Reading a nanobody interface, mutation by mutation

The target is a bacterial Lcl C-terminal domain-containing protein: MADRFELVDKMAVLDRETGLMWQREASAERMPWGDGAACIARLNTSGYAGFSDWRFPTRDELAGLILAEEDRQSGLYIDPLFGTQRNCWTSTQSEHHKACYVDFYYGDVYLIEENYANHFVRAVRTQRAG

The starting nanobody, numbered sequentially like the target, is: QVQLVESGGGLVQAGGSLRLSCAASGSILRFIIIGWYRQAPGKQRELVAVIFDFGDIYYADSVEGRSTISSDNAKNTVYLQLSSLKPEDTAVYYCNALRGGKGGRAGSYDYWGQGTQVTVSS

A model of the two together, with the target as the first chain:
């Protein structure tokens, strides 16, 4: 595989195709969608991986991690450099209190009511040039 | 093509129980989410209970503690047991299932049944 993804301090992953940097492991626990913002805020307060500009990824940003083919070892459509969390929330909402999440087992995006699922959160930041 | 057929509705006294069934024309193991929704006249459709293929189950607050969702994979059927029924539970109950495909192949399909009426009299 080309070197699309690069580990940064073993805590974050730089995606060279998009210029986005990701939390390597997602959150330790799954949570309702409404808890995601506080989860991100704690990363920023603590300076996770030396940064304080972490944010909740949009649907399109997180879906950008979906591989064309599943990794045969994990059975997931995400590069094995990342943690193996299957379902991750996005910041993208829909009507009727629904939010988008990515399911890396299927390699696709789904909607569910915000209070009727618990998913992981994988934070993102935009890597600045220079 | 998958068809979902609900049954088990009817007229019941307050405090009673019903078991709703959703029979699928194909394997329910292909569904990533299977759930029950209900719609009372003049109201928006609302979630009642949902089960994910990874085993998690969620209930709406209005039915928590008095409902149980379950499945029988051999019969391709999902059940919703409702107990301690109240007049406010009166609605058409719909089975809903989301089929996923690995790699997004064939796309995700969102299937709905025709509904079964539940009427709770006081």

All structures and binding effects described here are predicted by a model, and none should be taken as a laboratory result.

With the starting nanobody as the reference, what happens when CDR2 takes D53→Q/D56→Q/Y58→H? The modelled interface deteriorates sharply. The two aspartates form salt bridges with target R86 and R30, which neutral glutamine cannot do. Q53 also gives up a hydrogen bond to target Y106, although Q56 finds new ones with target N118. Where Y58 lies against target Y116, A117 and N118, the smaller histidine keeps only Y116.

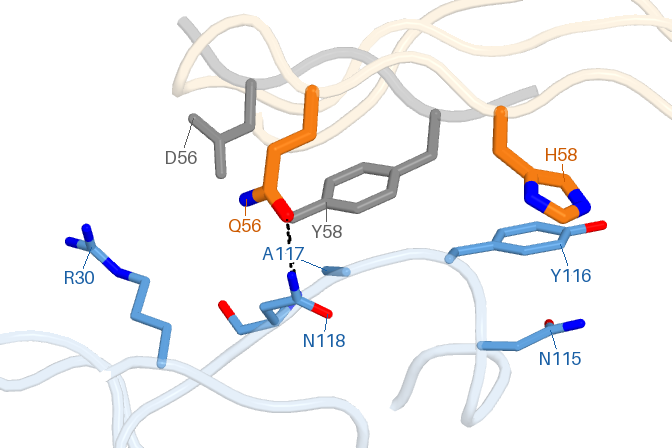
Y58→H and D56→Q near target R30, Y116 and N118, with old side chains gray, new ones orange and target residues blue. Here and below, any dashes link polar atoms that lie close in one sampled model; some don't hold up in repeat predictions, and the text doesn't count them.

How does the binder fare with I32→L/D56→E/G100→R? The modelled interface deteriorates severely, and no reliable placement emerges. In the reference, I32 of CDR1 rests against target Y106 and Y110, while G100 of CDR3 skims the same rings. Arginine may crowd that patch, or the longer glutamate may misplace the charge facing target R30, but we cannot tell.

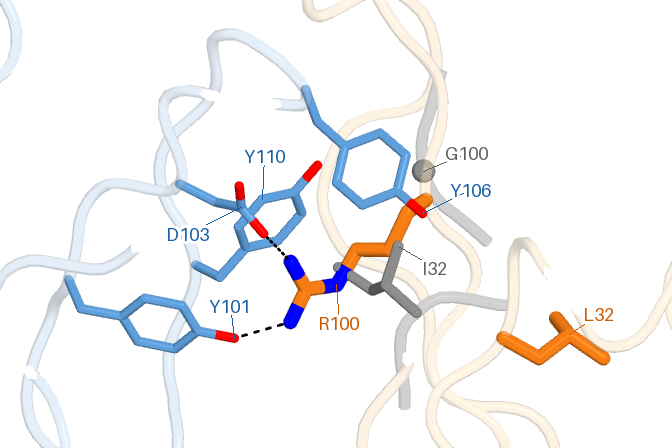
G100→R and I32→L beside target Y106 and Y110.

Suppose CDR2 receives D53→F/D56→P/Y58→F? Again there is a large deterioration, with the binder's position left uncertain. These nonpolar replacements remove both charges that pair with target arginines, along with the Y58 hydroxyl. Proline also restricts the backbone, which could reshape the loop.

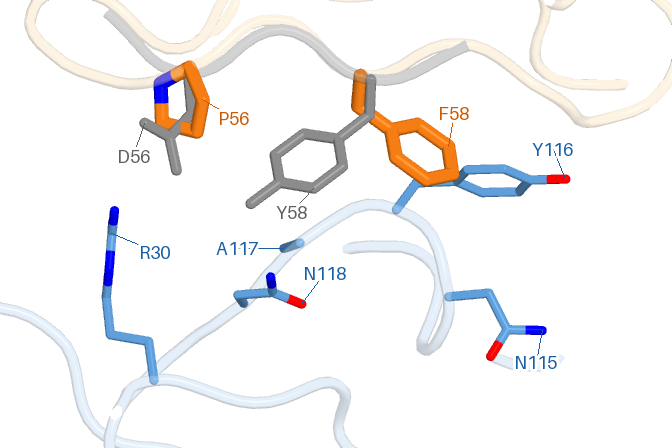
Y58→F and D56→P near target R30, Y116 and N118, with the variant laid onto the earlier design's pose.

What about F54→Y/G101→A? The modelled interface holds about level, so the reference stays. F54 in CDR2 only grazes the target, whereas tyrosine leans against target R30 and hydrogen bonds to it. A101 in CDR3 remains marginal, brushing target Y106. A new hydrogen bond evidently need not bring a net gain.

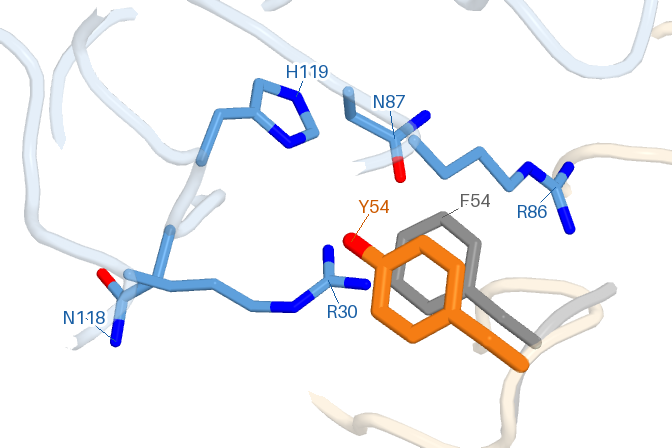
F54→Y with target R30, R86 and H119.

Where does Y59→F/G100→E/G103→R lead? To a steep deterioration, with no dependable model of the complex. Binder Y59 and G100 make only faint contact, but G103 in CDR3 uses its backbone to hydrogen bond with target Y77 and Y106. Glycine allows close approaches and unusual backbone angles, so replacing it is a plausible cause, though untested alone.

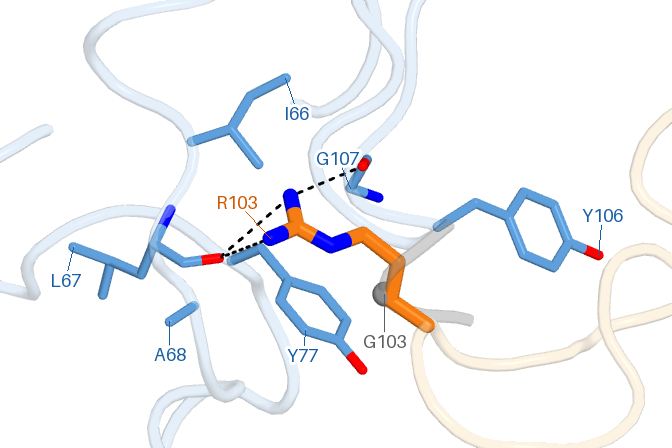
G103→R among target I66, Y77 and Y106.

What do you expect from R30→E/I33→Y/Y58→F? The modelled interface deteriorates. In CDR1, binder position 30 remains peripheral, and Y33 gains packing against target I112. F58 keeps the ring contacts of tyrosine but loses the hydrogen bond to the backbone of target N118. Binder G104 also loses its backbone bond with target Y106, and framework A60 parts from target Y116. These losses may outweigh the added packing.

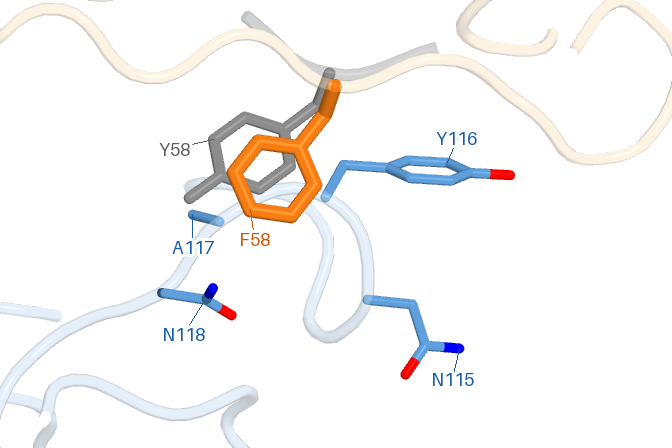
Y58→F against target Y116, A117 and N118.

And F52→H/G100→T/S108→G? Here too the modelled interface deteriorates. H52 in CDR2 keeps target I112 and bonds to the backbone of target Y116, but loses the contact phenylalanine makes with target A117. In CDR3, T100 gains packing against target Y106 and Y110 and a hydrogen bond to the latter, while G108 lets go of Y110. Perhaps the new polar contacts do not repay the lost surface.

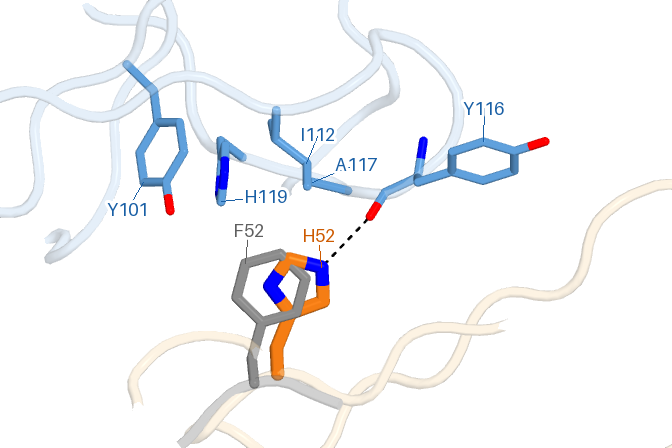
F52→H near target I112, Y116 and A117.

What comes of F54→Y/G104→R? The modelled interface improves, and this variant becomes the reference. Y54 again lies against target R30 and hydrogen bonds to it, while binder D56 loses its salt bridge there. R104 in CDR3 gives up glycine's backbone bond with target Y106 and merely brushes target I66 and G107. Since F54→Y brought no gain alongside G101→A, the arginine may matter, but its contacts do not show how.

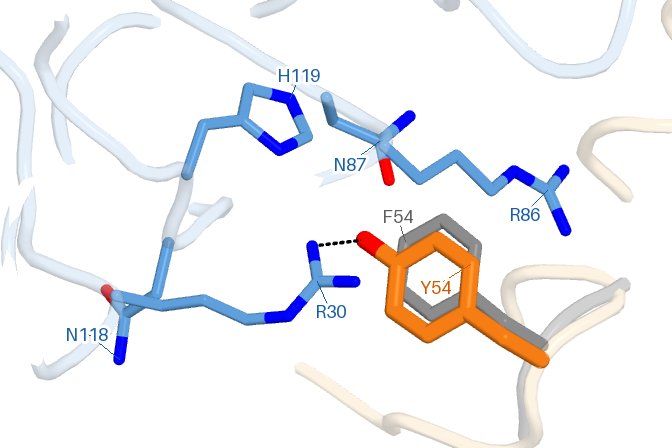
F54→Y beside target R30, R86 and N87.

How does I32→V/G101→V/K102→R compare? It improves the modelled interface, and all three mutations are carried forward. V32 still reaches target Y106 and Y110, and V101 stays marginal. R102 in CDR3 keeps lysine's salt bridge to target E70 and its bond to the backbone of target G75. It adds a bond to the backbone of target Y105 and shifts some packing from target Y77 to Y106. Arginine's flat tip, rich in hydrogen bond donors, probably suits this acidic and aromatic site, though binder D56 also regains its salt bridge.

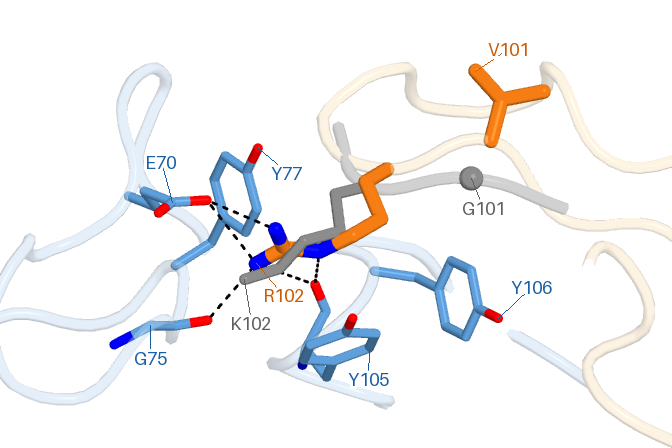
K102→R and G101→V near target E70, G75, Y105 and Y106.

Now what of R30→S/F52→Y/Y58→F? The modelled interface deteriorates. Binder position 30 hardly engages the target either way. Y52 trades target H119 for Y116, bonding to that residue's backbone. F58 once more lacks the bond to the backbone of target N118, and binder D56 and A60 lose their partners. The missing hydroxyl at 58 is a recurring suspect.

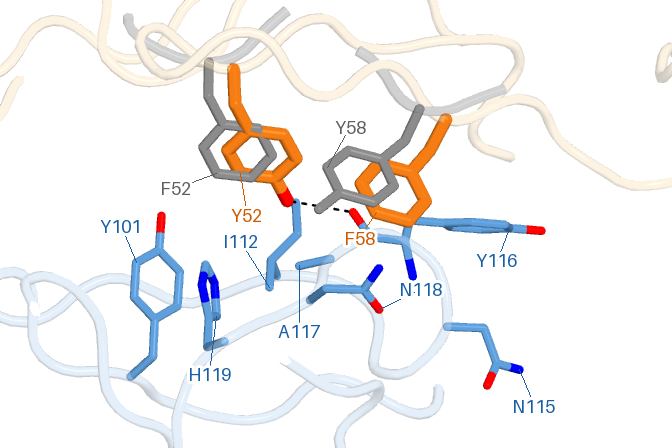
F52→Y and Y58→F along target I112, Y116, A117 and N118.

What happens with I34→V/F52→Y? The modelled interface is essentially unchanged, and the reference stands. Binder position 34 in CDR1 has no steady contact before or after. Y52 exchanges packing against target I112, A117 and H119 for a bond to the backbone of target Y116, and framework Y37 loses target E113. With F52→Y tolerated here, the previous setback more likely involves the mutations that accompanied it.

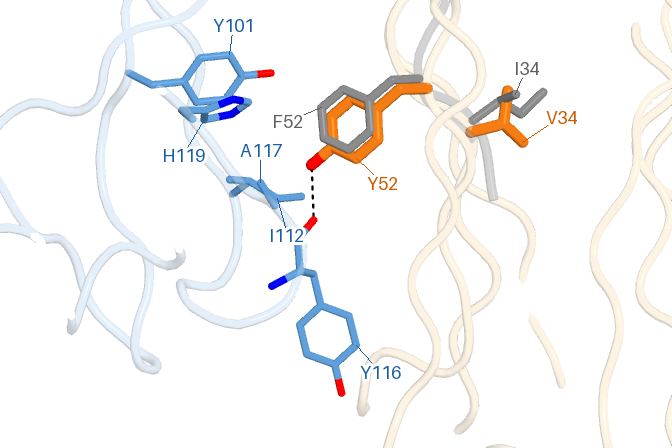
F52→Y and I34→V, with target I112, Y116 and H119.

How does the complex respond to V32→P/Y58→D/G100→L? The binder shifts position, and the modelled interface deteriorates greatly. L100 lies against target Y106 and Y110, but P32 keeps only Y106. D58 still bonds to target N118, yet lacks the ring that covered target Y116 and A117. Framework Y37 and L47 both leave target E113, with Y37 moving to target Y116. The contacts gained apparently fail to replace the original fit.

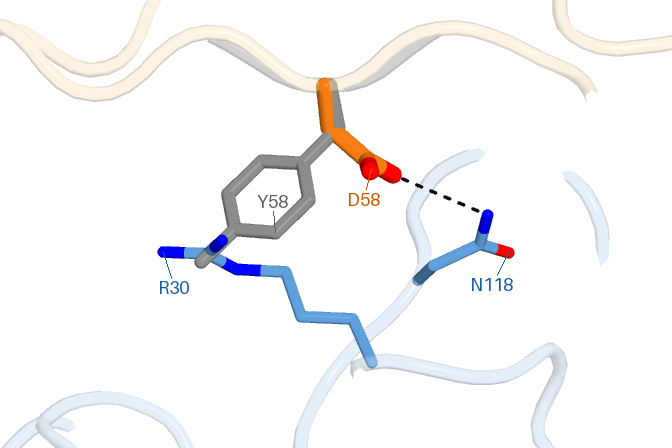
Y58→D near target R30 and N118, with the old binder laid onto the new pose.

What would D53→W/Y54→Q/L98→R do? The deterioration is severe, and the model cannot settle on a placement. Tryptophan removes the charge with which D53 pairs with target R86, and glutamine removes the ring at 54. In CDR3, a charged arginine replaces the leucine resting against target Y110. Any of these could be responsible.

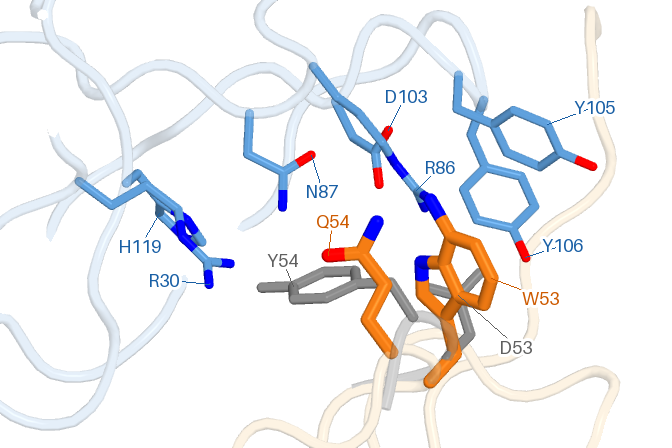
D53→W and Y54→Q near target R30, R86 and Y106.

What follows from I33→Y/A106→G/Y109→K? The modelled interface improves, making this the new reference. Where I33 only skims the target, tyrosine rests against target I112 and hydrogen bonds to the backbone of target L111. In CDR3, G106 gains a backbone bond to target D108, perhaps because glycine lets the loop approach more closely. Position 109 has no steady contact either way. The credit cannot be divided, and I33→Y appeared earlier in a weaker variant.

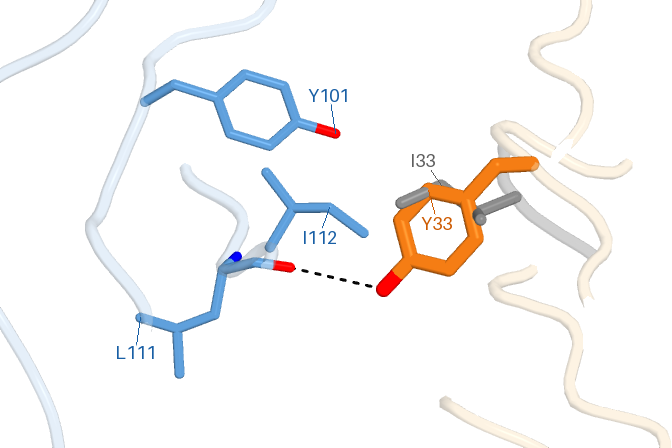
I33→Y beside target Y101, L111 and I112.

What is the effect of Y54→V/R102→W/S108→D? The modelled interface deteriorates drastically, leaving no trustworthy pose. Valine lacks the ring that lies against target R30 and R86. Tryptophan cannot reproduce the salt bridge between R102 and target E70. The new aspartate, replacing a serine against target Y110, adds negative charge in a region that includes the target's own D108.

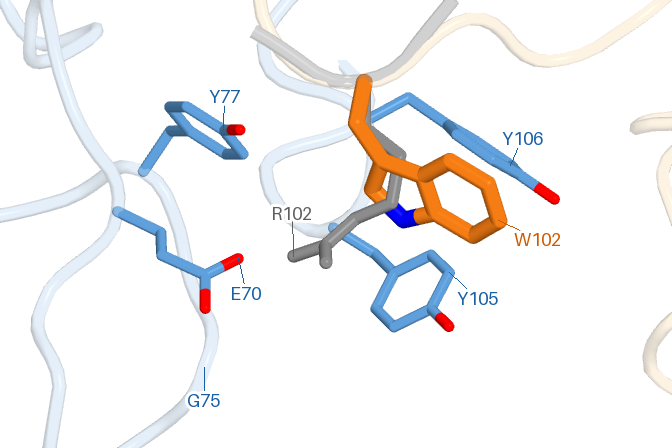
R102→W among target E70, Y77, Y105 and Y106.

And if the mutations are G106→I/S108→D? A large deterioration follows. I106 loses glycine's backbone bond to target D108. Binder D108 hydrogen bonds to target Y110 but sits close to target D108, where the like charges should repel. Binder R104 forms a salt bridge with that target aspartate, seemingly too little to compensate.

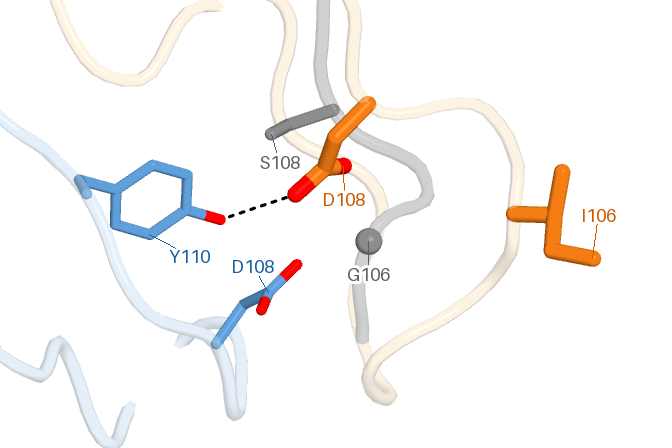
S108→D and G106→I next to target D108 and Y110.

What should we expect of V32→I/L98→I/S108→V? The modelled interface deteriorates heavily. I32 and V108 keep the contacts of the residues they replace, but I98 no longer holds target Y110. Isoleucine branches nearer the backbone than leucine and may not reach the ring, although this one loss hardly explains so large a drop.

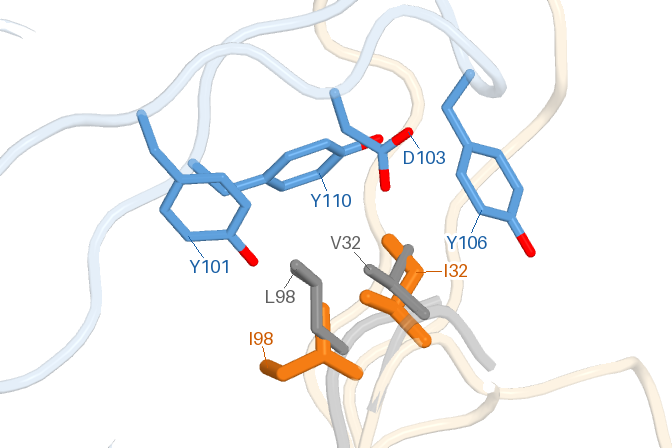
V32→I and L98→I near target Y106 and Y110.

The best design overall carries I32→V/I33→Y/F54→Y/G101→V/K102→R/G104→R/A106→G/Y109→K. Its modelled interface is greatly improved over the start and is predicted with confidence.

Its sequence is: QVQLVESGGGLVQAGGSLRLSCAASGSILRFVYIGWYRQAPGKQRELVAVIFDYGDIYYADSVEGRSTISSDNAKNTVYLQLSSLKPEDTAVYYCNALRGVRGRRGGSKDYWGQGTQVTVSS

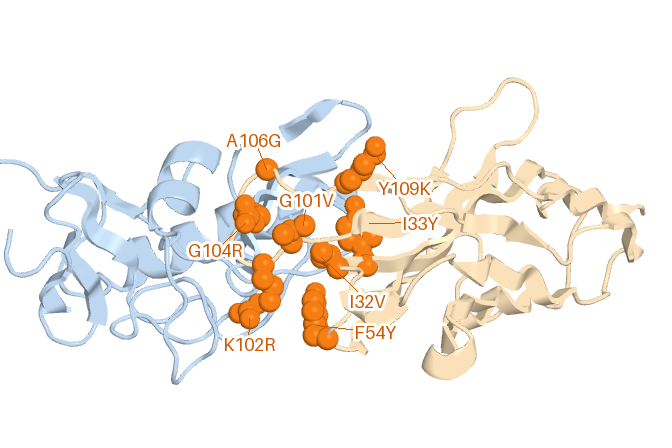
The final complex, with the target pale blue, the binder pale orange and side chains that differ from the start as orange spheres.

What, then, does this target want from a binder? In CDR2, the predictions favor aspartates at 53 and 56, facing target R86 and R30, and aromatic rings at 52 and 54. At 58 they favor tyrosine, which both covers target Y116 to N118 and bonds to the backbone there. Framework Y37, L47 and A60 support this side through target E113 and Y116, while tyrosine at 33 reaches target L111 and I112.

Around target Y106 and Y110, the predictions favor modest, uncharged side chains: valine at 32, leucine at 98 and serine at 108. CDR3 does best with arginine at 102 for target E70, and with glycines at 103 and 106, whose backbones bond to the target. Arginine at 104 accompanies a gain that remains unexplained.

Since the mutations come in groups, the warnings are inferences. The predictions argue against neutralizing the CDR2 aspartates, replacing Y58 or L98, putting larger residues at 100, 103 or 106, and placing an acid next to the target's D108.